Biochemist: The starting design is an antibody Fv aimed at an archaeal CooT family nickel-binding protein.

Target sequence: MNDWDNMCESTVFLEKDGESVEFMKDVAKILIEGDRLTIIGILGEEKTINGRIATADLMNHKITVVEE

Starting Fv: VH: EVQLVESGAEVKKPGASVKVSCKASGYNFTILALHWVRQAPGQRLEWMGWINLFFDIAKYSQKFQDRVTITRDTSASTAYMELSSLRSEDTAIYYCARDAFIILRLSPDFLGAIFDYWGQGTLVTVSS VL: QSALTQPASVSGSPGQSITISCTGTSSDVGGYGSVSWFQQHPGKAPKLMLYDVSKTPSGVSSRFSGSKSGNTASLTISGLQAEDEADYYCSSPLSPDKLVFGGGTKLTVL

Predicted complex (target, then binder):
């Protein structure tokens, strides 16, 4: 990965029934605890979802999660 | 369930190299970082470095950066730590540990480092 | 390398509560990232007991709790049991290239 990839924050999308909907922008990290995901933004904001990571495309700054 | 299984014990002479493997199962290998931590007899845990398996980028502690290489084989769900120019003080148990965070930034101001699963440890003995 | 200072040993009787401290410099403990605590029985790999100062992972007893005041993180074990006898380590990341562990505390249950 290039240094410029660090200039754009990742966006988490929720995938349900074949549709991908923006769930949270400017995500710094995601904590995985079994089937629970805690998605943490660059300003410390948190959202929790019961699910798993489906795809991760850091070249396009896009993470897709599937709710369980 | 989540498991990290390391390669078997090694006996080496000073000046040699050792390569320890860590095979992951029970989760998507590339989304979480792996760290390497060692423990000499009677000593504290000592962090050696990590690999962000998502970006395929390794970073090393200053103490080991000239002698350690951390790599991966995605098709085998396996990470490796190689330590070169071995000395007697490198005798230790070497652990791999999974980071529970997906780290989405490479900024030097951020490191996850929550080690929720550990390998069983690999004893490396360096003696002449 | 910066150190996190822990007492070398702590002891207690079954049923008591004990506290293990982990002290760093003004910016070391929790400043850059989360403080974690690990339990290690002889011959075994460490096990995560607490993360982010006070959060417990799934499967860890609520008898284990954590706190932080200034540059000192604390692990408290209530209702002490024989199987709690182990070594305990704190950790704190200081930068992307630097993670430190405390020197470890041997807990003896008498």
């Amino acid at each position: 990965m290039n240094d410029w990839d660090n200039m754009c924050e990742s966006t988490v999308f929720l995938e349900k029934d074949g549709e991908s909907v923006e769930f949270m922008k400017d995500v710094a990290k995601i904590l995985i605890e079994g089937d629970r995901l805690t998605i943490i933004g660059i300003l410390g904001e948190e959202k929790t979802i019961n699910g798993r990571i489906a795809t991760a495309d850091l070249m396009n700054h896009k993470i897709t999660v599937v709710e369980e | 369930e989540v498991q990290l299984v390391e390669s078997g014990a090694e006996v080496k002479k000073p000046g040699a190299s050792v390569k320890v493997s860590c095979k992951a199962s029970g989760y998507n290998f590339t989304i979480l970082a792996l760290h390497w931590v060692r423990q000499a007899p009677g000593q504290r845990l000592e962090w050696m470095g990590w690999i962000n398996l998502f970006f395929d980028i390794a970073k090393y502690s200053q103490k080991f950066q000239d002698r350690v290489t951390i790599t991966r084989d995605t098709s085998a769900s396996t990470a490796y730590m190689e330590l070169s120019s071995l000395r007697s003080e490198d005798t230790a148990i070497y652990y791999c540990a999974r980071d529970a965070f997906i780290i989405l930034r490479l900024s030097p101001d951020f490191l996850g480092a929550i080690f929720d699963y550990w390998g069983q440890g690999t004893l490396v003995t360096v003696s002449s | 390398q910066s150190a996190l200072t822990q007492p070398a040993s702590v002891s207690g009787s079954p049923g008591q509560s004990i506290t293990i401290s982990c002290t760093g410099t003004s910016s070391d403990v929790g400043g850059y990232g989360s403080v974690s605590w690990f339990q290690q029985h002889p011959g075994k790999a460490p096990k995560l007991m607490l993360y982010d100062v006070s959060k417990t992972p799934s499967g860890v007893s609520s008898r284990f709790s954590g706190s932080k005041s200034g540059n000192t993180a604390s692990l408290t074990i209530s209702g002490l049991q024989a199987e709690d006898e182990a070594d305990y380590y704190c950790s704190s990341p200081l930068s992307p290239d630097k993670l430190v562990f405390g020197g470890g505390t041997k807990l003896t249950v008498l």

How does it sit?

Structural biologist: Every structure and outcome here is a computer prediction, not a measurement. H: and L: mark the antibody's heavy and light chains, unprefixed residues are the target's, and numbering is sequential along each chain.

CDR-H3 lies along a target strand, with H:Ala100, H:Ile102 and H:Leu104 making backbone hydrogen bonds to Ile32, Ile30 and Ala28. Its hydrophobic side chains cover that strand and its neighbors, and H:Arg105 forms a salt bridge with Glu9. Around it, H:Ile31 touches Ile53, H:Leu32 touches Ile32, and H:Phe54 and H:Phe55 rest on Leu58. The framework residue L:Tyr51 meets Leu31 and hydrogen-bonds to Glu33. This design is our baseline until a mutant outperforms it.

Biochemist: What happens with H:Phe55Trp, H:Arg105Glu and H:Leu106Val? The phenylalanine lies on Leu58, the arginine pairs with Glu9, and the leucine has no lasting contact.

Structural biologist: The mutant is about level with the baseline, which stays. H:Trp55 lies against Met59, H:Glu105 grazes Cys8 and Ala28, and H:Val106 grazes Asn6 and Cys8. The Glu9 salt bridge seems dispensable, unless the other substitutions offset its loss.

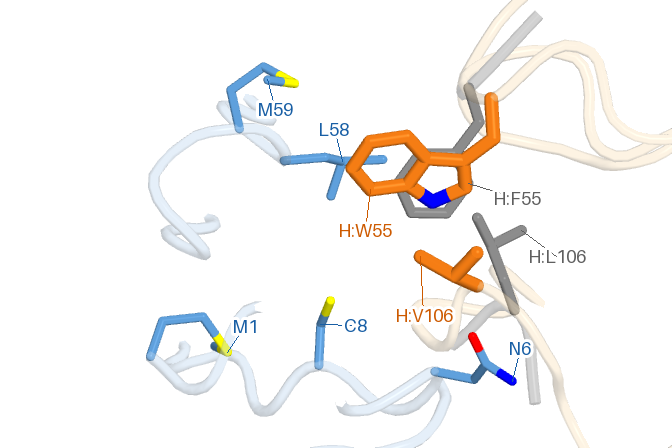
H:Phe55Trp and H:Leu106Val near Asn6, Cys8, Leu58 and Met59, with old side chains gray, new ones orange and target residues blue. Here and below, any dashes link polar atoms that lie close in one sampled model; the discussion ignores those that don't recur across predictions.

Biochemist: Take H:Phe101Arg, H:Arg105Ser and H:Leu106Pro. Besides the same arginine and leucine, this replaces a ring touching Lys29, Ile30, Leu31 and Ile40.

Structural biologist: The calculation disfavors it and finds no reliable placement for the antibody. A positive charge may suit that largely hydrophobic patch beside Lys29 poorly, but three simultaneous substitutions leave the cause open.

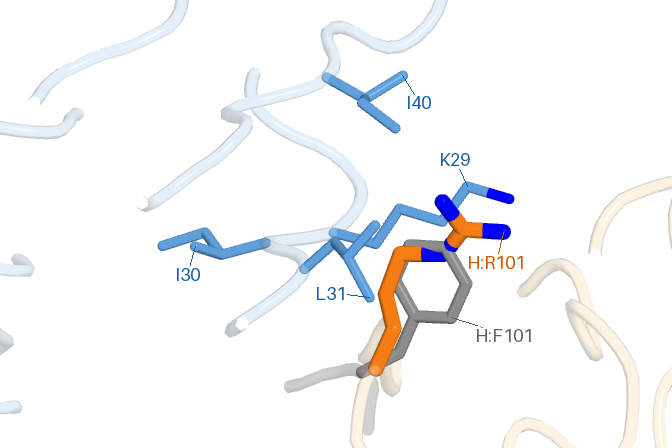
H:Phe101Arg with Lys29, Ile30, Leu31 and Ile40, the mutant overlaid on the earlier design's pose.

Biochemist: And H:Leu104Val alone? Beyond its backbone bond, the leucine contacts Val27, Ala28, Ile30, Leu58 and Ile63.

Structural biologist: It is inferior by the score, and the pose becomes uncertain. Valine is also hydrophobic but a carbon shorter, so it may fail to span the patch without supplying another interaction in return.

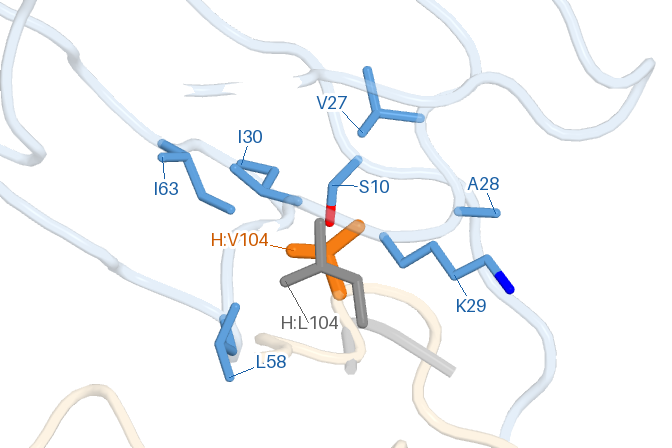
H:Leu104Val among Val27, Ala28, Ile30, Leu58 and Ile63.

Biochemist: What about H:Ile57Leu, at a CDR-H2 position with no persistent target contact?

Structural biologist: The score is essentially unchanged, and we keep the baseline. Leucine makes no lasting contact either, so rearranging this side chain probably matters little to the interface.

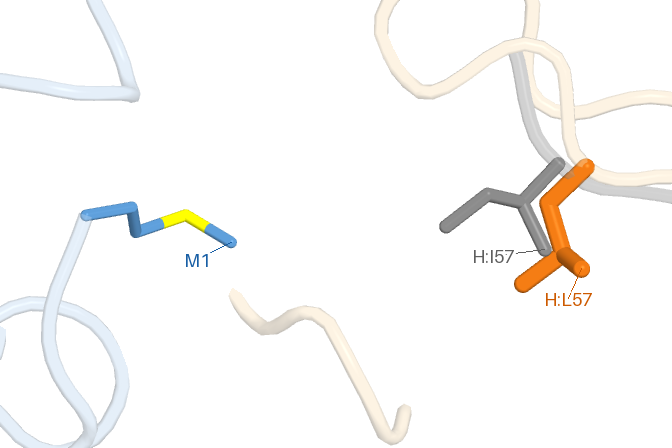
H:Ile57Leu with the target's Met1.

Biochemist: Consider H:Ile31Thr, H:Phe54Val and H:Ala100Glu. The originals touch Ile53, Leu58 and the Ile32 backbone, respectively.

Structural biologist: That combination is disfavored by the calculation, with no trustworthy pose. Two hydrophobic side chains shrink, and a negative charge arrives near Glu33, where the backbones pair. Any of these could be responsible.

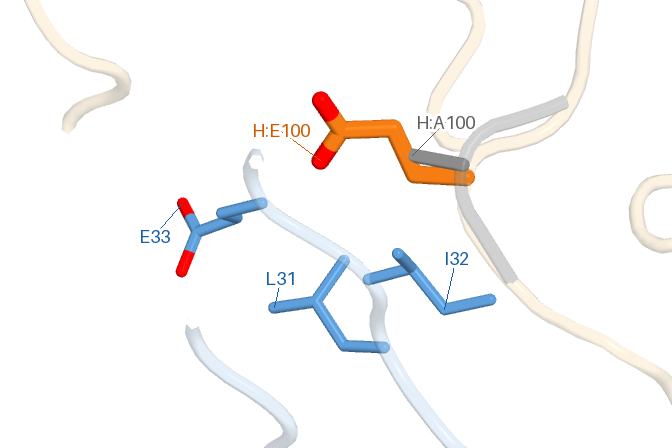
H:Ala100Glu beside Leu31, Ile32 and Glu33.

Biochemist: How do H:Leu104Thr, L:Tyr51Thr and L:Lys55Arg fare? The leucine covers the patch around Val27 and Ile63, the tyrosine meets Leu31 and Glu33, and the lysine only brushes Glu46.

Structural biologist: They tie, roughly, with the baseline, so none is retained. H:Thr104 touches Ser10 and Ala28, keeps the backbone pairing, and adds hydrogen bonds to the Val27 and Ala28 backbone. L:Thr51 loses contact, but L:Arg55 reaches Leu31 and forms a salt bridge with Glu46. H:Phe54 picks up Met59 while H:Phe55 leaves Leu58.

Threonine is about valine's size, so its hydroxyl may compensate for lost packing, although the light-chain substitutions could also contribute.

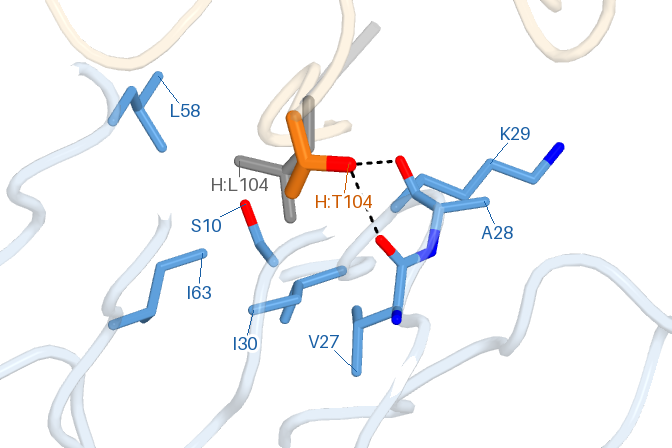
H:Leu104Thr with Ser10, Val27, Ala28, Ile30 and Ile63.

Biochemist: Suppose we combine H:Phe54Ile, H:Phe101Leu and H:Leu104Glu, changing the contacts on Leu58, the Lys29 to Leu31 stretch and the Val27 patch.

Structural biologist: By the score, this mutant is inferior, and its position on the target is unresolved. Burying a carboxylate among hydrophobic residues would be costly, but two rings also disappear, so I cannot single out the glutamate.

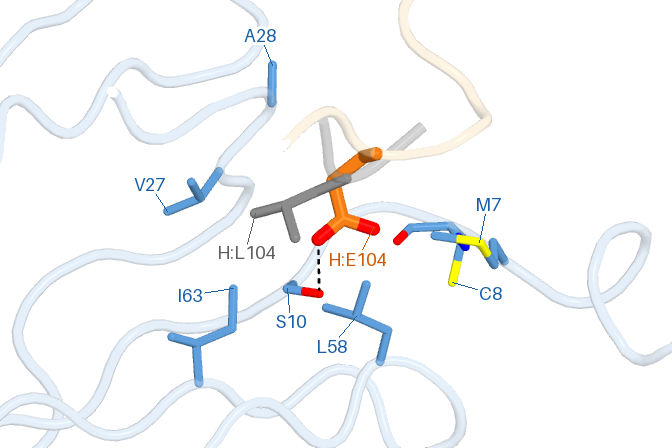
H:Leu104Glu near Ser10, Val27, Ala28, Leu58 and Ile63.

Biochemist: What does H:Leu104Pro do by itself, at that same hydrophobic patch and backbone link to Ala28?

Structural biologist: The calculation disfavors it and yields no dependable complex. Proline has little reach, lacks an amide hydrogen and restricts the backbone, all plausible liabilities where the loop runs against the target strand.

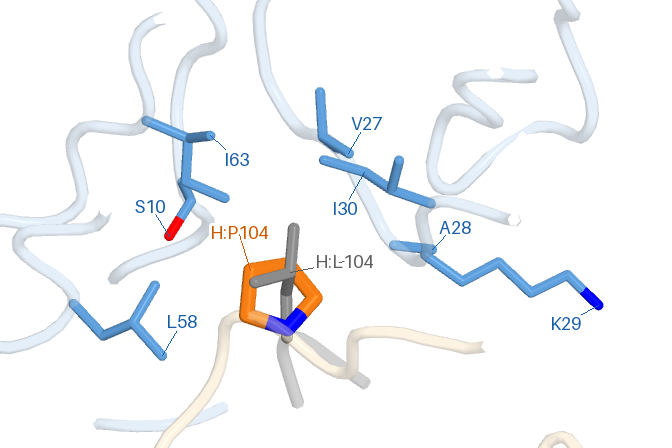
H:Leu104Pro with Val27, Ala28, Ile30, Leu58 and Ile63.

Biochemist: And H:Leu106Pro alone, replacing the leucine that has no stable contact?

Structural biologist: This mutant is superior by the score and becomes the baseline. H:Pro106 lies against Trp4. H:Leu104 gains Lys29 but loses its backbone bond to Ala28, and H:Phe101 leaves Ile40. The proline may help through the tryptophan contact or by stiffening the loop. Its success also suggests that the trouble in the earlier triple mutant containing it came from H:Phe101Arg or H:Arg105Ser.

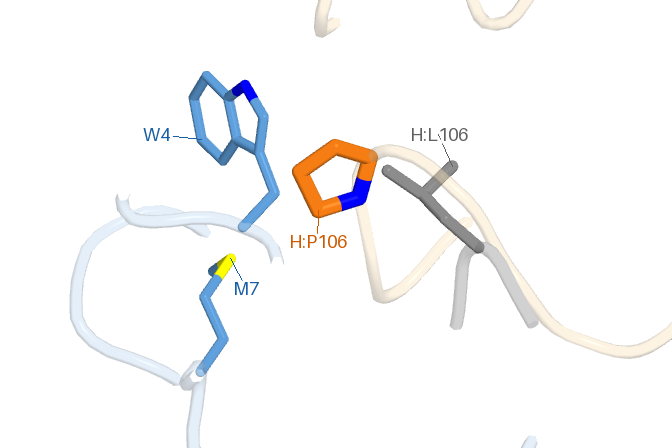
H:Leu106Pro near Trp4 and Met7, with the old binder overlaid on the new pose.

Biochemist: On that baseline, take H:Phe55Val, H:Phe101Leu and H:Leu104Met. H:Phe55 now touches Trp4, Leu58 and Met59; H:Phe101 covers Lys29 through Leu31; and H:Leu104 meets Val27 through Lys29, plus Ile63.

Structural biologist: The calculation has no real preference, so the baseline stands. H:Val55 touches Asp3, and H:Leu101 keeps Lys29 and Leu31. H:Met104 contacts Ser10, Ala28, Ile30 and Ile63, with backbone bonds to Cys8 and Ala28. Elsewhere, H:Trp50 gains Trp4 and H:Ile57 gains Asn2, while H:Ile102 loses Ile53. Gains and losses may cancel, but leucine at H:101 and methionine at H:104 appear tolerable together here.

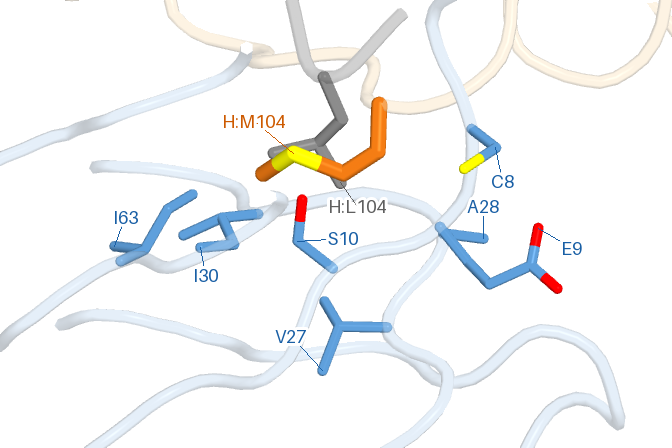
H:Leu104Met with Cys8, Ser10, Ala28, Ile30 and Ile63.

Biochemist: What about H:Ile103Tyr? The isoleucine only skims Leu58.

Structural biologist: It is strongly favored by the calculation, and we carry it forward with H:Pro106. Yet the tyrosine merely brushes Ala28 and Leu58. H:Phe101 regains Ile40, H:Leu104 adds Ser10 and recovers its backbone bond to Ala28, and L:Tyr51 loses Leu31. The tyrosine's own contacts do not explain so large a gain; perhaps it helps seat the loop.

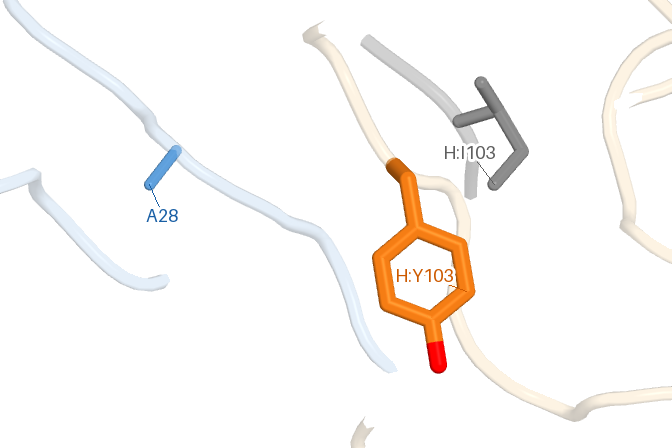
H:Ile103Tyr beside Ala28.

Biochemist: How does H:Phe101Asn compare? The ring is again on Lys29, Ile30, Leu31 and Ile40.

Structural biologist: It is far inferior by the score. Asparagine makes only glancing contact with the first three and none with Ile40. A small polar amide probably cannot replace the broad nonpolar surface that covers Leu31 and the hydrocarbon stem of Lys29.

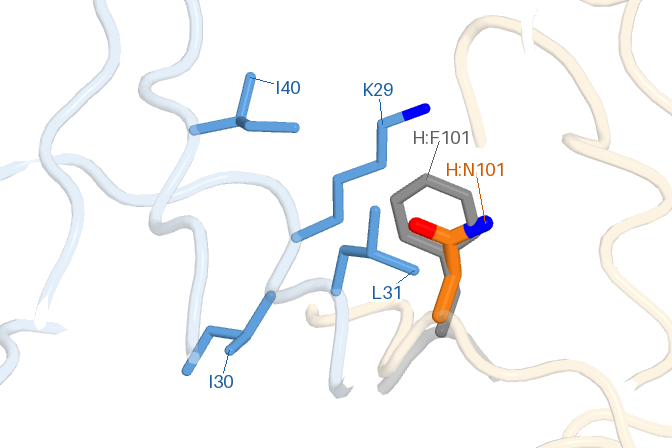
H:Phe101Asn with Lys29, Ile30, Leu31 and Ile40.

Biochemist: Now consider H:Phe55Arg, H:Ile57Asp and H:Leu104Met. The phenylalanine rests on Trp4 and Leu58, the isoleucine has no regular partner, and the leucine touches Ser10, Val27 through Ile30, Leu58 and Ile63.

Structural biologist: The calculation favors this mutant, and all three substitutions join the baseline. The pose shifts. H:Arg55 lies against His61 and hydrogen-bonds to it, while H:Asp57 stays clear of the target. H:Met104 keeps the Ala28 backbone bond and contacts Ser10, Val12, Val27, Ile30 and Ile63. H:Phe54 gains His61 and Ile63, and H:Ile102 gains Ile63. H:Phe101 loses Ile40, and H:Arg105 gives up Glu9.

A flexible methionine reaching Val12 and a polar partner for His61 both make chemical sense, but the credit belongs to the set.

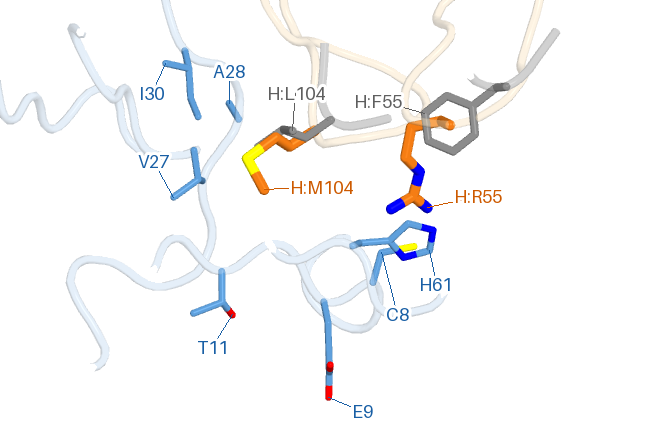
H:Leu104Met and H:Phe55Arg with Val27, Ala28, Ile30 and His61.

Biochemist: What happens with H:Phe101Asp, where the ring currently covers Lys29, Ile30 and Leu31?

Structural biologist: It is heavily disfavored by the calculation, and no convincing pose emerges. One might expect aspartate to pair with Lys29, but together with the asparagine result, this suggests that the site needs nonpolar coverage.

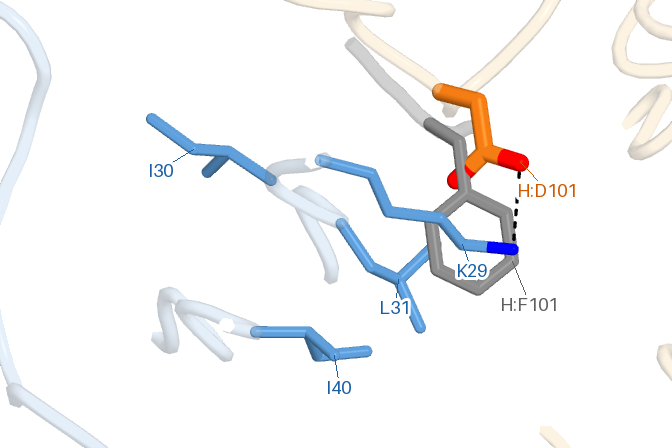
H:Phe101Asp with Lys29, Ile30, Leu31 and Ile40.

Biochemist: And H:Phe54Arg, H:Met104Phe and H:Pro106Leu? H:Phe54 touches Leu58, His61 and Ile63, the methionine spans the patch from Val12 to Ile63, and the proline now has no consistent contact.

Structural biologist: The score puts it far below the baseline, a markedly inferior mutant. The pose moves, and H:Arg54 retains only Leu58. H:Phe104 keeps the backbone bond and touches Ser10, Val27 through Ile30 and Ile63, but misses Val12. H:Leu106 finds no partner. H:Ile102 loses Ile63, and H:Arg105 loses its packing and hydrogen bond with Cys8, although L:Tyr51 regains Leu31. Poorer packing around Ile63 or a looser loop could explain the drop; the substitutions cannot be separated.

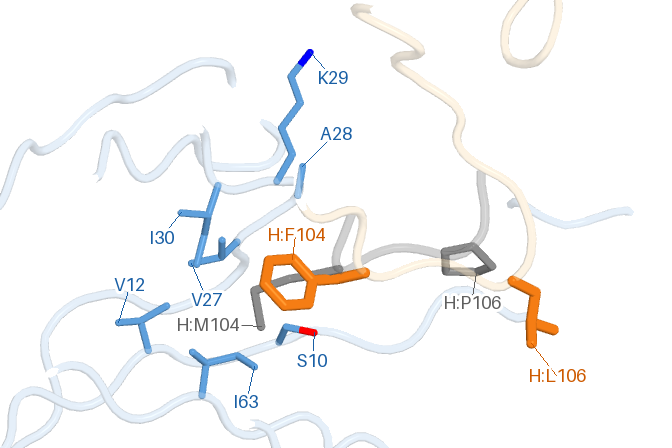
H:Met104Phe and H:Pro106Leu with Ser10, Val12, Val27, Ile30 and Ile63.

Biochemist: Which design comes out best overall?

Structural biologist: The one carrying H:Phe55Arg, H:Ile57Asp, H:Ile103Tyr, H:Leu104Met and H:Leu106Pro. It is far superior to the start by the score, and its interface is confidently predicted.

Final Fv: VH: EVQLVESGAEVKKPGASVKVSCKASGYNFTILALHWVRQAPGQRLEWMGWINLFRDDAKYSQKFQDRVTITRDTSASTAYMELSSLRSEDTAIYYCARDAFIYMRPSPDFLGAIFDYWGQGTLVTVSS VL: QSALTQPASVSGSPGQSITISCTGTSSDVGGYGSVSWFQQHPGKAPKLMLYDVSKTPSGVSSRFSGSKSGNTASLTISGLQAEDEADYYCSSPLSPDKLVFGGGTKLTVL

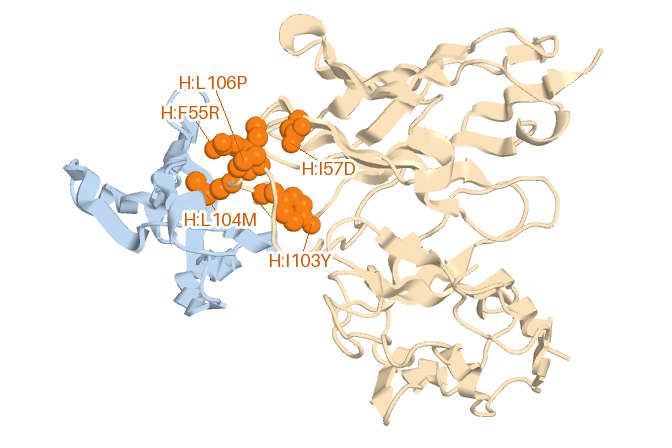
The whole final complex, with the target pale blue, the antibody pale orange and side chains that differ from the start as orange spheres.

Biochemist: So what does this target want from a binder?

Structural biologist: The predictions favor a CDR-H3 whose backbone pairs with Ala28, Ile30 and Ile32 while nonpolar side chains cover the surrounding surface. H:101 needs a sizable hydrophobic residue over Lys29 and Leu31, preferably phenylalanine. H:Ile102 covers Ile30, Ile32, Ile53 and Ile63. H:104 suits leucine or methionine reaching toward Val27 and Ile63, with threonine tolerated in one combination. Tyrosine at H:103 and proline at H:106 each help individually, possibly by shaping the loop.

Around that core, the best model has H:Phe54 on Leu58, His61 and Ile63, H:Arg55 bonded to His61, H:Arg105 paired with Asp26, and L:Tyr51 bonded to Glu33, though these roles are not tested singly. H:55 and H:57 appear to accept varied side chains.

The calculations argue against small polar or charged residues at H:101 and against valine or proline at H:104. Glutamate or phenylalanine at H:104, and any replacement of H:Phe54, also deserve caution, though the evidence there comes only from disfavored combinations.